What an antibody needs to grip a Streptomyces carrier domain: questions and answers

The target is a carrier domain-containing protein from Streptomyces, shown here possibly as a single domain. The binder is an antibody Fv with a heavy chain (HC) and a light chain (LC), each numbered straight through from its first residue. All structures and all shifts in binding below come from computation; none has been measured.

Target sequence: MTSSTGTPALNEDETRSKVYAIVGAMAPAGDATLTDDTELFADLAYDSLRLIELTLALEEGFGLGELAQERTATVTTLGDIVRLVTEVRRETEARRAEAGR
Starting design, the first baseline: VH: DVQLQESGPSLVKPSQTLSLTCSVTGDSITRGLLSWIRKFPGNRLEYMGFVLYGGSTNYNPSLKSRISITRDTSKNQYYLDLNSVTTEDTATYYCANKGFAYWGQGTLVTVSA VL: DIVLTQSPATLSVTPGNSVSLSCRASQSINTNVHWYQQKSHESPRLLIKYASTLQSGIPSRFSGSGSGTDFTLSINSVETEDFGMYFCQQTLGLPFTFGGGTKLEIK

Computed backbone of the complex, before any changes:
Amino acid sequence: MTSSTGTPALNEDETRSKVYAIVGAMAPAGDATLTDDTELFADLAYDSLRLIELTLALEEGFGLGELAQERTATVTTLGDIVRLVTEVRRETEARRAEAGR
Amino acid sequence: DVQLQESGPSLVKPSQTLSLTCSVTGDSITRGLLSWIRKFPGNRLEYMGFVLYGGSTNYNPSLKSRISITRDTSKNQYYLDLNSVTTEDTATYYCANKGFAYWGQGTLVTVSA
Amino acid sequence: DIVLTQSPATLSVTPGNSVSLSCRASQSINTNVHWYQQKSHESPRLLIKYASTLQSGIPSRFSGSGSGTDFTLSINSVETEDFGMYFCQQTLGLPFTFGGGTKLEIK
């Protein structure tokens, strides 16, 4: 029997793990333990340019549409990013399901 | 191998809209921000704004009511419109990609009656 | 806006000597400063990103240092091709801003 051809939905823990990997790889200060409370600017030394580049990396890594700047402008922690990515993934899947009808 | 080229008129009259195009070529053109920067006589550089591949923008507040940056991803072209220009807008205009790592050659725009 | 002040405005040097160019920020920007070279009739070229990281393809005689508010671009053994304008830029906050530049010229 052939296996399912559908992509399994990522759960929030899988999303968190991938977000942490991307954010950590891009951080100039990499000796902090990453948690949902970790702050991009204060703890990881991000700047505005690096935050913008992070949003582009997240879009590519998760196959998302554009993350609106007003949504990303309020992001301060890793937990904020995980929530944002989770929300956008649900929205993206909903649009794909509607278009596929 | 990314190349950027600014194009548009070299002379614009006061009160008109300055309109420029940035054409981006290269096999690695992908998602990224495209910025506009200008250099005034006297060597002062000013960040004007950027547009993301998906269309979101950020503008320098000093220009916010006058500036529009747009793009056509099917043509790999990015556009700058600056409304209501004065002679103080005379500058060399650049587009830059990938976090200001690649810059076009620049185009001088003179605003004169 | 975060203001970057570059000094000196002009720096005259004999080829073979070493120089240092200063960029000072109006507030702490950690290491979020970048350095560009612009020769006559050319576009700016990124030399150093994030205070000290040499951009690919840039000669190792260029180096950057500093954090907080005070930053330095150093050129060991200046070559004739190095003459031109040098600009710093901050990316901590929007709008991104540039320093006023230092002109490096032959003595």
């Amino acid at each position: 029997m052939t296996s399912s051809t559908g992509t399994p939905a990522l759960n929030e823990d899988e999303t968190r793990s991938k977000v942490y990997a991307i954010v950590g790889a891009m951080a100039p200060a990499g000796d902090a333990t990453l948690t949902d409370d970790t702050e991009l600017f204060a703890d990881l030394a991000y700047d505005s340019l690096r935050l913008i580049e992070l949003t582009l990396a997240l879009e590519e890594g998760f196959g998302l549409g554009e993350l609106a700047q007003e949504r990303t402008a309020t992001v301060t922690t890793l937990g904020d990013i995980v929530r944002l990515v989770t929300e956008v993934r649900r929205e993206t899947e909903a649009r794909r399901a509607e278009a596929g009808r | 191998d990314v190349q950027l080229q600014e194009s548009g008129p070299s002379l614009v009259k006061p009160s008109q809209t300055l309109s420029l195009t940035c054409s981006v070529t290269g096999d690695s053109i992908t998602r990224g921000l495209l910025s506009w920067i200008r250099k005034f006589p006297g060597n002062r550089l000013e960040y004007m704004g950027f547009v993301l591949y998906g269309g979101s923008t950020n503008y320098n507040p000093s220009l916010k009511s006058r500036i529009s940056i747009t793009r056509d991803t099917s043509k790999n072209q990015y556009y700058l419109d600056l409304n209501s220009v004065t002679t103080e807008d005379t500058a060399t205009y650049y587009c830059a990609n990938k976090g200001f790592a690649y810059w076009g050659q620049g185009t001088l725009v003179t605003v004169s009656a | 806006d975060i203001v970057l002040t570059q000094s000196p405005a002009t720096l005259s040097v004999t080829p073979g000597n070493s120089v240092s160019l200063s960029c000072r920020a109006s507030q702490s920007i950690n290491t979020n400063v970048h350095w560009y070279q612009q020769k006559s009739h050319e576009s700016p070229r990124l030399l150093i990103k994030y205070a000290s990281t040499l951009q690919s393809g840039i000669p190792s005689r260029f180096s950057g240092s500093g954090s907080g508010t005070d930053f330095t671009l150093s050129i060991n053994s200046v070559e004739t091709e190095d003459f031109g304008m040098y600009f710093c830029q901050q990316t901590l906050g929007l709008p991104f801003t540039f320093g006023g530049g230092t002109k490096l010229e032959i003595k």

1. The first step joins HC G32->A/S56->K. G32 sits in CDR-H1 with only slight contact to the target's L56. S56, in CDR-H2, hydrogen-bonds to the target's E66 through both backbone and side chain, and rests against Q69. What happens to binding?
Prediction: The pair underperforms in silico, so the starting design stays the baseline. Neither new residue is placed reliably. K is much bulkier than S, so crowding is a possible reason, one that attraction to E66 does not offset.

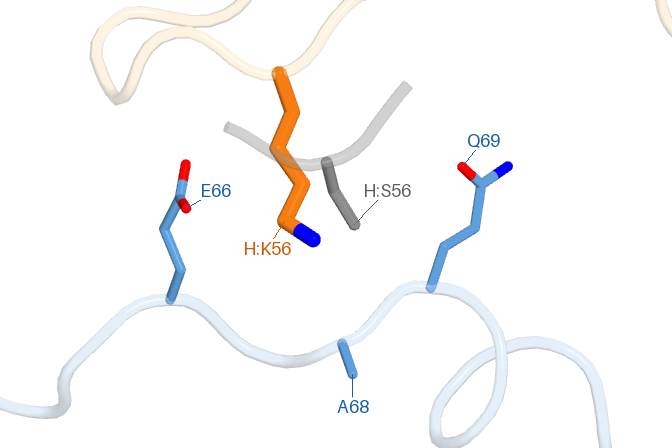
Close-up of HC S56->K near the target's E66, A68 and Q69, with the old side chain in gray, the new one in orange and target residues in blue. Only one of the repeated predictions is pictured each time, with dashes for its possible hydrogen bonds; the description keeps to bonds found in a majority of the models.

2. From the same baseline, the next step is HC G99->S with LC Y50->E. G99, in CDR-H3, lies near the target's L49 and E53 with little contact; Y50, in CDR-L2, stacks against the target's R50. Does a negative charge help here?
Prediction: Predicted affinity is essentially unchanged, and the baseline stands. E50 forms a salt bridge with the target's R50 but also sits close to D47, another negative charge. Attraction and repulsion may roughly cancel. S99 makes no lasting contact.

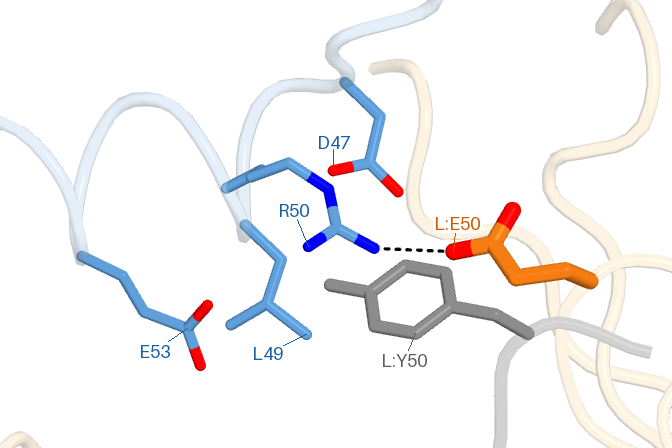
Close-up of LC Y50->E with the target's D47, L49, R50 and E53.

3. Now LC Y50 becomes Q, alongside HC N58->E. Y50 still leans on the target's R50, while N58, in CDR-H2, only grazes Q69. Is an uncharged polar residue at LC 50 a better choice?
Prediction: This step underperforms in silico by a wide margin and is dropped. Neither new side chain has a dependable position, so contacts cannot explain the fall. Step 2 also removes Y50 without such a loss, which makes the missing ring a doubtful explanation by itself.

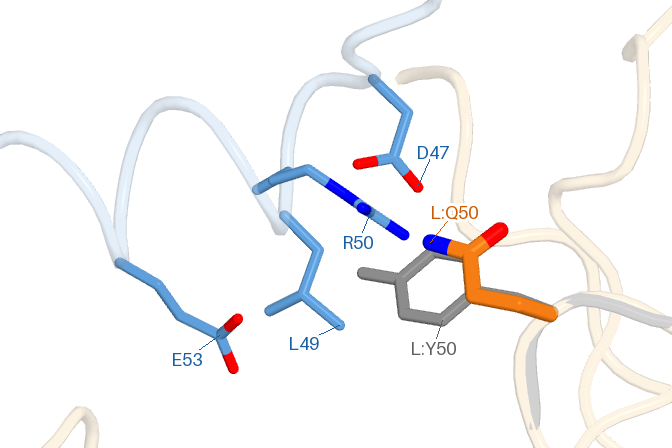
Close-up of LC Y50->Q, laid onto the earlier design's pose, with the target's D47, L49, R50 and E53.

4. Consider HC G55->M/LC L94->R. The backbone of G55, in CDR-H2, hydrogen-bonds to the target's E66, and L94, in CDR-L3, nestles against S48. Can these sites take longer side chains?
Prediction: Predicted affinity falls sharply, leaving the baseline as it was. The model places neither replacement with confidence. Both add length, and R also brings charge, so poor accommodation is a plausible cause; the step cannot say which mutation matters more.

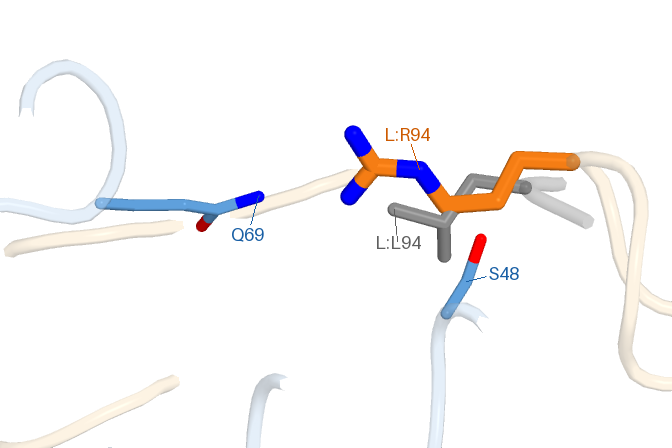
Close-up of LC L94->R with the target's S48 and Q69.

5. This step changes two neighbors in CDR-H1, HC L33->M/L34->G. L33 presses on the target's L49, whereas L34 has no stable contact with the target. What does the exchange do?
Prediction: The pair outperforms in silico and becomes the new baseline. M33 now covers both L49 and I52, probably because its long, apolar side chain suits that greasy patch. Elsewhere, HC R31 bonds to the backbone of L64, HC L52 meets E66 and HC Y53 meets L56. G34 still touches nothing steadily, and its share of the gain is unknown.

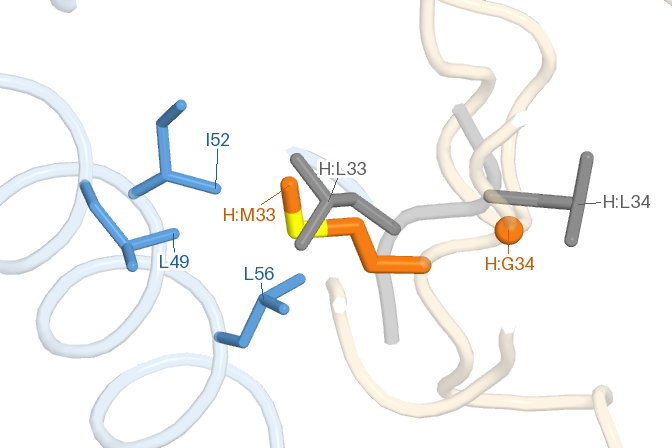
Close-up of HC L33->M and L34->G with the target's L49, I52 and L56.

6. With M33 and G34 in place, HC L52->Y/S56->T is tried in CDR-H2. L52 lies against the target's E66, to which S56 hydrogen-bonds through backbone and side chain. Will a larger, more polar pair do better?
Prediction: It underperforms in silico, and the baseline is kept. Y52 gathers contacts with L56, E59 and E66, including hydrogen bonds to E59 and to the backbone of L56. T56, however, keeps only its side-chain bond to E66, and M33 loses L49. The added bulk may disturb neighbors that were already well seated.

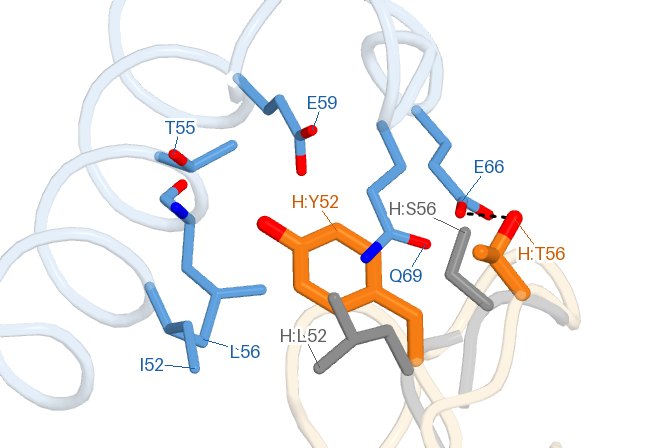
Close-up of HC L52->Y and S56->T with the target's I52, T55, L56, E59, E66 and Q69.

7. Next come HC G54->F and LC F96->Q. G54's backbone hydrogen-bonds to the target's E66; F96, in CDR-L3, covers L49. What follows when an aromatic ring appears at one site and disappears from the other?
Prediction: Predicted affinity drops by a large amount, so nothing carries forward. Neither new residue has a trustworthy pose. Q96 gives up the ring that faced apolar L49, a likely cost, though F54 could be equally to blame.

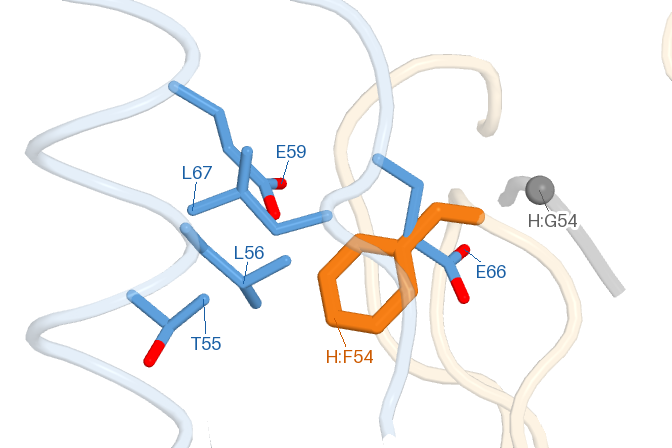
Close-up of HC G54->F, laid onto the earlier design's pose, with the target's T55, L56, E59, E66 and L67.

8. What if two leucines turn polar, as in HC L52->N/LC L92->R? L52 rests on the target's E66. L92, in CDR-L3, lies against D47 and hydrogen-bonds to S48 through its backbone.
Prediction: Far from helping, the pair underperforms in silico by a wide margin, and the baseline holds. No reliable placement emerges for either residue. Losing apolar side chains may be the cost; R's possible attraction to D47 does not rescue the step.

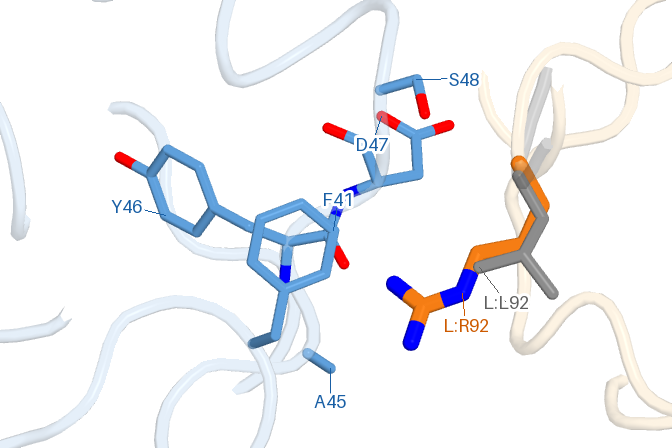
Close-up of LC L92->R, laid onto the earlier design's pose, with the target's F41, A45, Y46, D47 and S48.

9. Two CDR-L3 positions become isoleucine together: LC T91->I/F96->I. T91 hydrogen-bonds to the target's D47, pairs backbone to backbone with S48 and L49, and touches L49's side of the site, as does F96. Is more apolar character enough?
Prediction: It is not; predicted affinity falls steeply and the mutations are discarded. The new residues cannot be placed with confidence. I91 has no polar group to replace T91's side-chain bond to D47, a probable part of the loss.

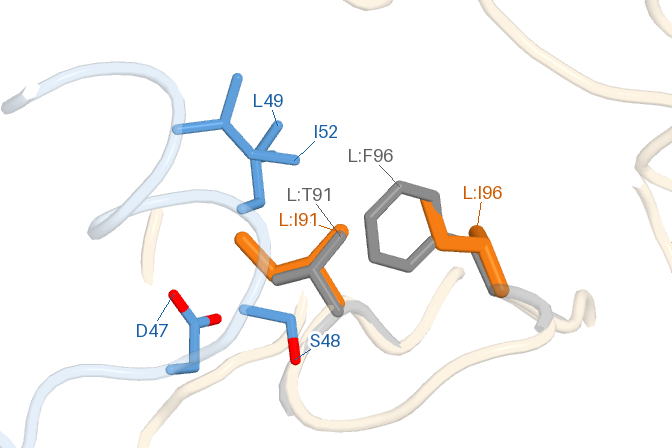
Close-up of LC T91->I and F96->I, laid onto the earlier design's pose, with the target's D47, S48, L49 and I52.

10. Here HC G55->R meets LC L92->N. G55 offers its backbone to the target's E66, while L92 contacts D47 and holds S48 by backbone bonds. Does a positive charge facing E66 pay off?
Prediction: The step underperforms in silico by a wide margin, so the baseline remains. R55 does form a salt bridge with E66, and HC R31 gains one with E59. But L52 and S56 let go of E66, and N92 keeps only one backbone bond to S48. The new charge pairs probably cannot repay those losses.

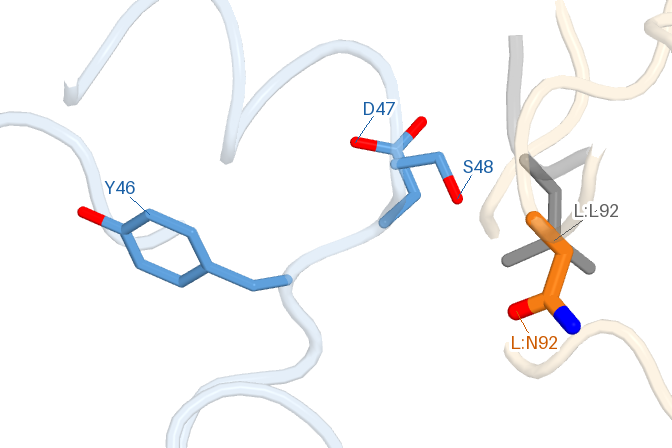
Close-up of LC L92->N with the target's Y46, D47 and S48.

11. The next step trims one residue and charges another: HC S56->G/LC G93->D. S56 bonds to the target's E66 through backbone and side chain; G93, in CDR-L3, just brushes S48. Is the serine side chain needed?
Prediction: Apparently not, since the pair outperforms in silico and sets a new baseline. G56 retains the backbone bond to E66, and D93 still only brushes S48. The contacts do not explain the gain. As the steps with larger K and T at HC 56 both fell, a small residue may simply fit better.

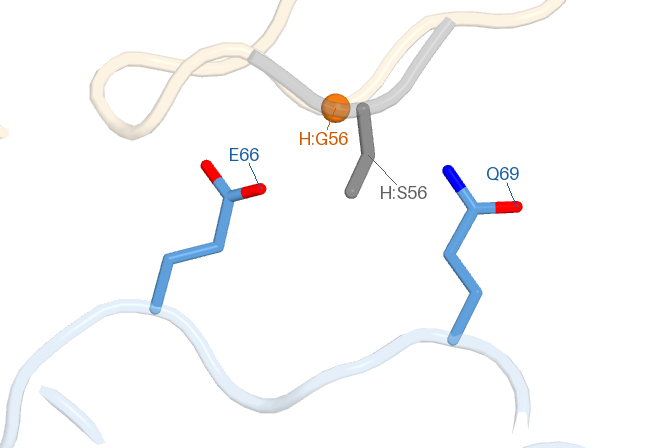
Close-up of HC S56->G with the target's E66 and Q69.

12. Starting from that design, LC D93->L/F96->L is tested. D93 has a faint contact with the target's S48, and F96 sits against L49. Can leucine stand in for the ring?
Prediction: Predicted affinity falls, and the baseline is unchanged. L96 has no stable contact, perhaps because it is smaller than F. L93 adds little. HC F50 reaches Q69 and LC L94 reaches S48, but HC R31, L52 and Y53 lose contacts with L64, E66 and L56 respectively.

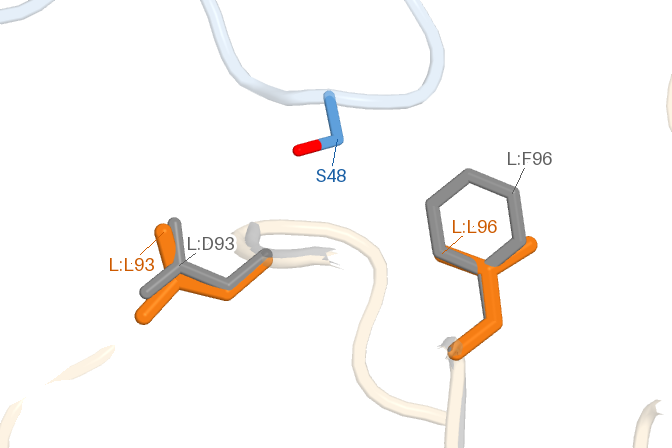
Close-up of LC F96->L and D93->L, with the old binder laid onto the new pose, and the target's S48.

13. HC G54->N/G55->N alters two adjacent glycines whose backbones both hydrogen-bond to the target's E66. Does this turn of CDR-H2 accept modest polar side chains?
Prediction: The double mutation underperforms in silico by a wide margin and is not kept. Neither N settles into a reliable pose. Side chains where glycine has none may crowd the loop, though the step cannot separate the two sites.

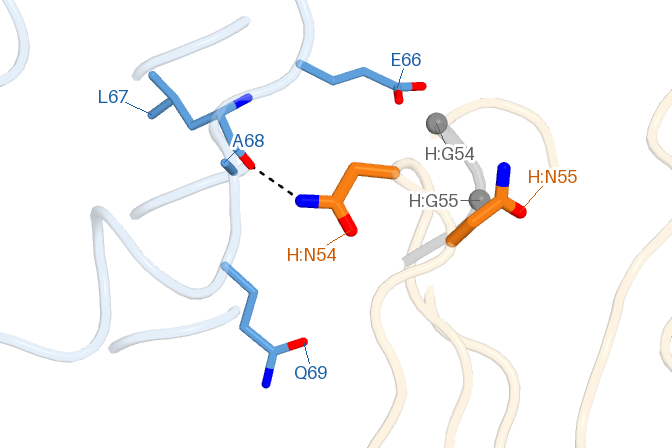
Close-up of HC G54->N and G55->N with the target's E66, L67, A68 and Q69.

14. On the light chain, N32->S/Y50->T shortens two side chains. N32, in CDR-L1, lies against the target's D47; Y50 touches D47 and R50. Is less more here?
Prediction: The pair outperforms in silico and replaces the baseline. S32 stays against D47 and adds a hydrogen bond to it, a sensible match between a small polar group and a negative charge. T50 turns to P28 instead. How the gain divides between them is unknown.

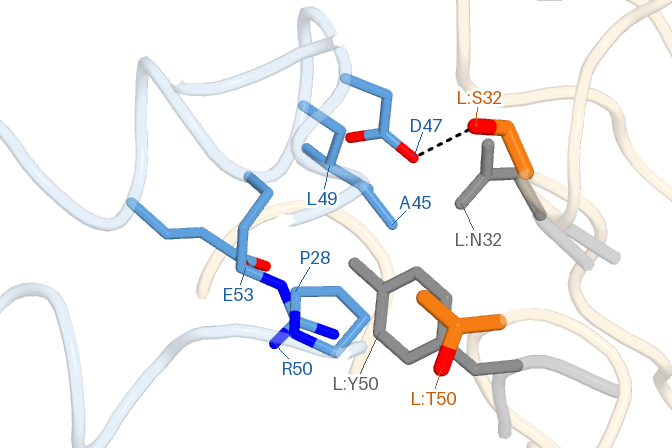
Close-up of LC Y50->T and N32->S with the target's P28, A45, D47, L49, R50 and E53.

15. HC L52->K/LC T31->W offers charge on one chain and a large ring on the other. L52 contacts the target's E66, and T31, in CDR-L1, scarcely reaches A45. Do the new contacts add up to a gain?
Prediction: No, the step underperforms in silico and the baseline survives. K52 bridges to both E59 and E66, and W31 covers A45. Yet HC Y53 shifts toward L64 and G65, losing L56 and its hydrogen bonds to E59 and the backbone of E66. That displacement may outweigh the added charge pairs.

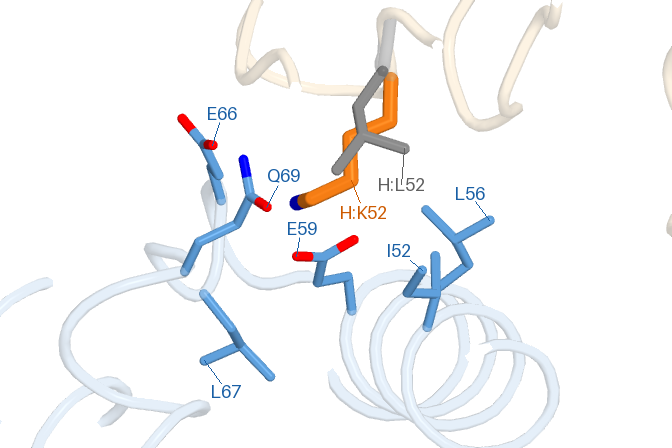
Close-up of HC L52->K with the target's I52, L56, E59, E66, L67 and Q69.

16. What does HC Y53->F/LC L92->Y do? Y53 lies over the target's L56, E59 and E66, with hydrogen bonds to both glutamates. L92 touches F41 and D47 and bonds to S48 through its backbone.
Prediction: Predicted affinity falls heavily, and the mutations are rejected. F53 loses all steady contact, plausibly because it lacks tyrosine's hydroxyl. Y92 keeps the S48 bonds but not F41 or D47. HC G54 also loses its bond to E66, and LC T50 leaves P28.

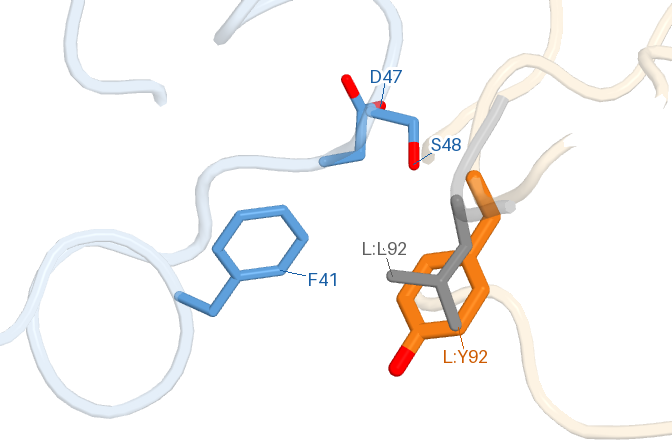
Close-up of LC L92->Y with the target's F41, D47 and S48.

The best design overall is therefore the one from step 14, which outperforms the start in silico by a wide margin. It carries HC L33->M/L34->G/S56->G and LC N32->S/Y50->T/G93->D.

Final design: VH: DVQLQESGPSLVKPSQTLSLTCSVTGDSITRGMGSWIRKFPGNRLEYMGFVLYGGGTNYNPSLKSRISITRDTSKNQYYLDLNSVTTEDTATYYCANKGFAYWGQGTLVTVSA VL: DIVLTQSPATLSVTPGNSVSLSCRASQSINTSVHWYQQKSHESPRLLIKTASTLQSGIPSRFSGSGSGTDFTLSINSVETEDFGMYFCQQTLDLPFTFGGGTKLEIK

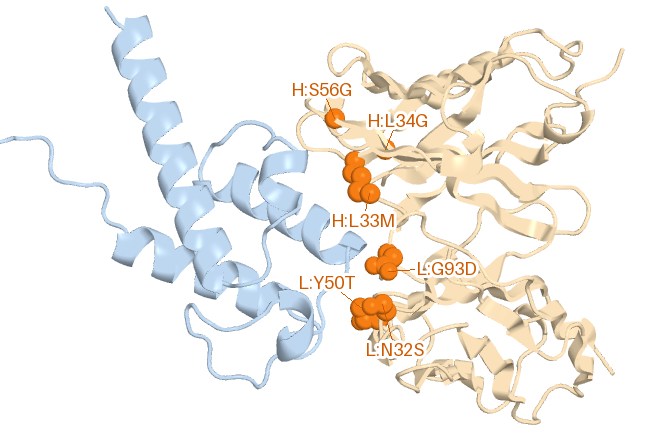
The whole final complex, with the target in pale blue, the binder in pale orange and the side chains that differ from the start as orange spheres.

What does this target want from a binder? On the heavy chain, the predictions favor a compact glycine turn at 54 to 56, whose backbone can meet the target's E66. Every step that enlarges 54 or 55 falls far, and at 56 only G comes with a gain. Beside it, Y53 appears valuable for its ring and hydroxyl together, and L52 is best left apolar: Y, N and K all come with losses, even when Y and K add contacts. M33 suits the apolar patch of L49 and I52.

On the light chain, the predictions favor T91 for its polar bond to D47, L92 for its apolar fit by F41 and D47, and F96 for its aromatic cover over L49. A small polar S32 suits D47. Position 50 is more permissive, with T in the best design and E roughly neutral, while Q appears only in a step that fails badly.

The main thing to avoid is chasing new salt bridges with E59 or E66 at the expense of contacts already in place. Most steps change two residues at once, so these remain patterns to test, not verdicts on single mutations.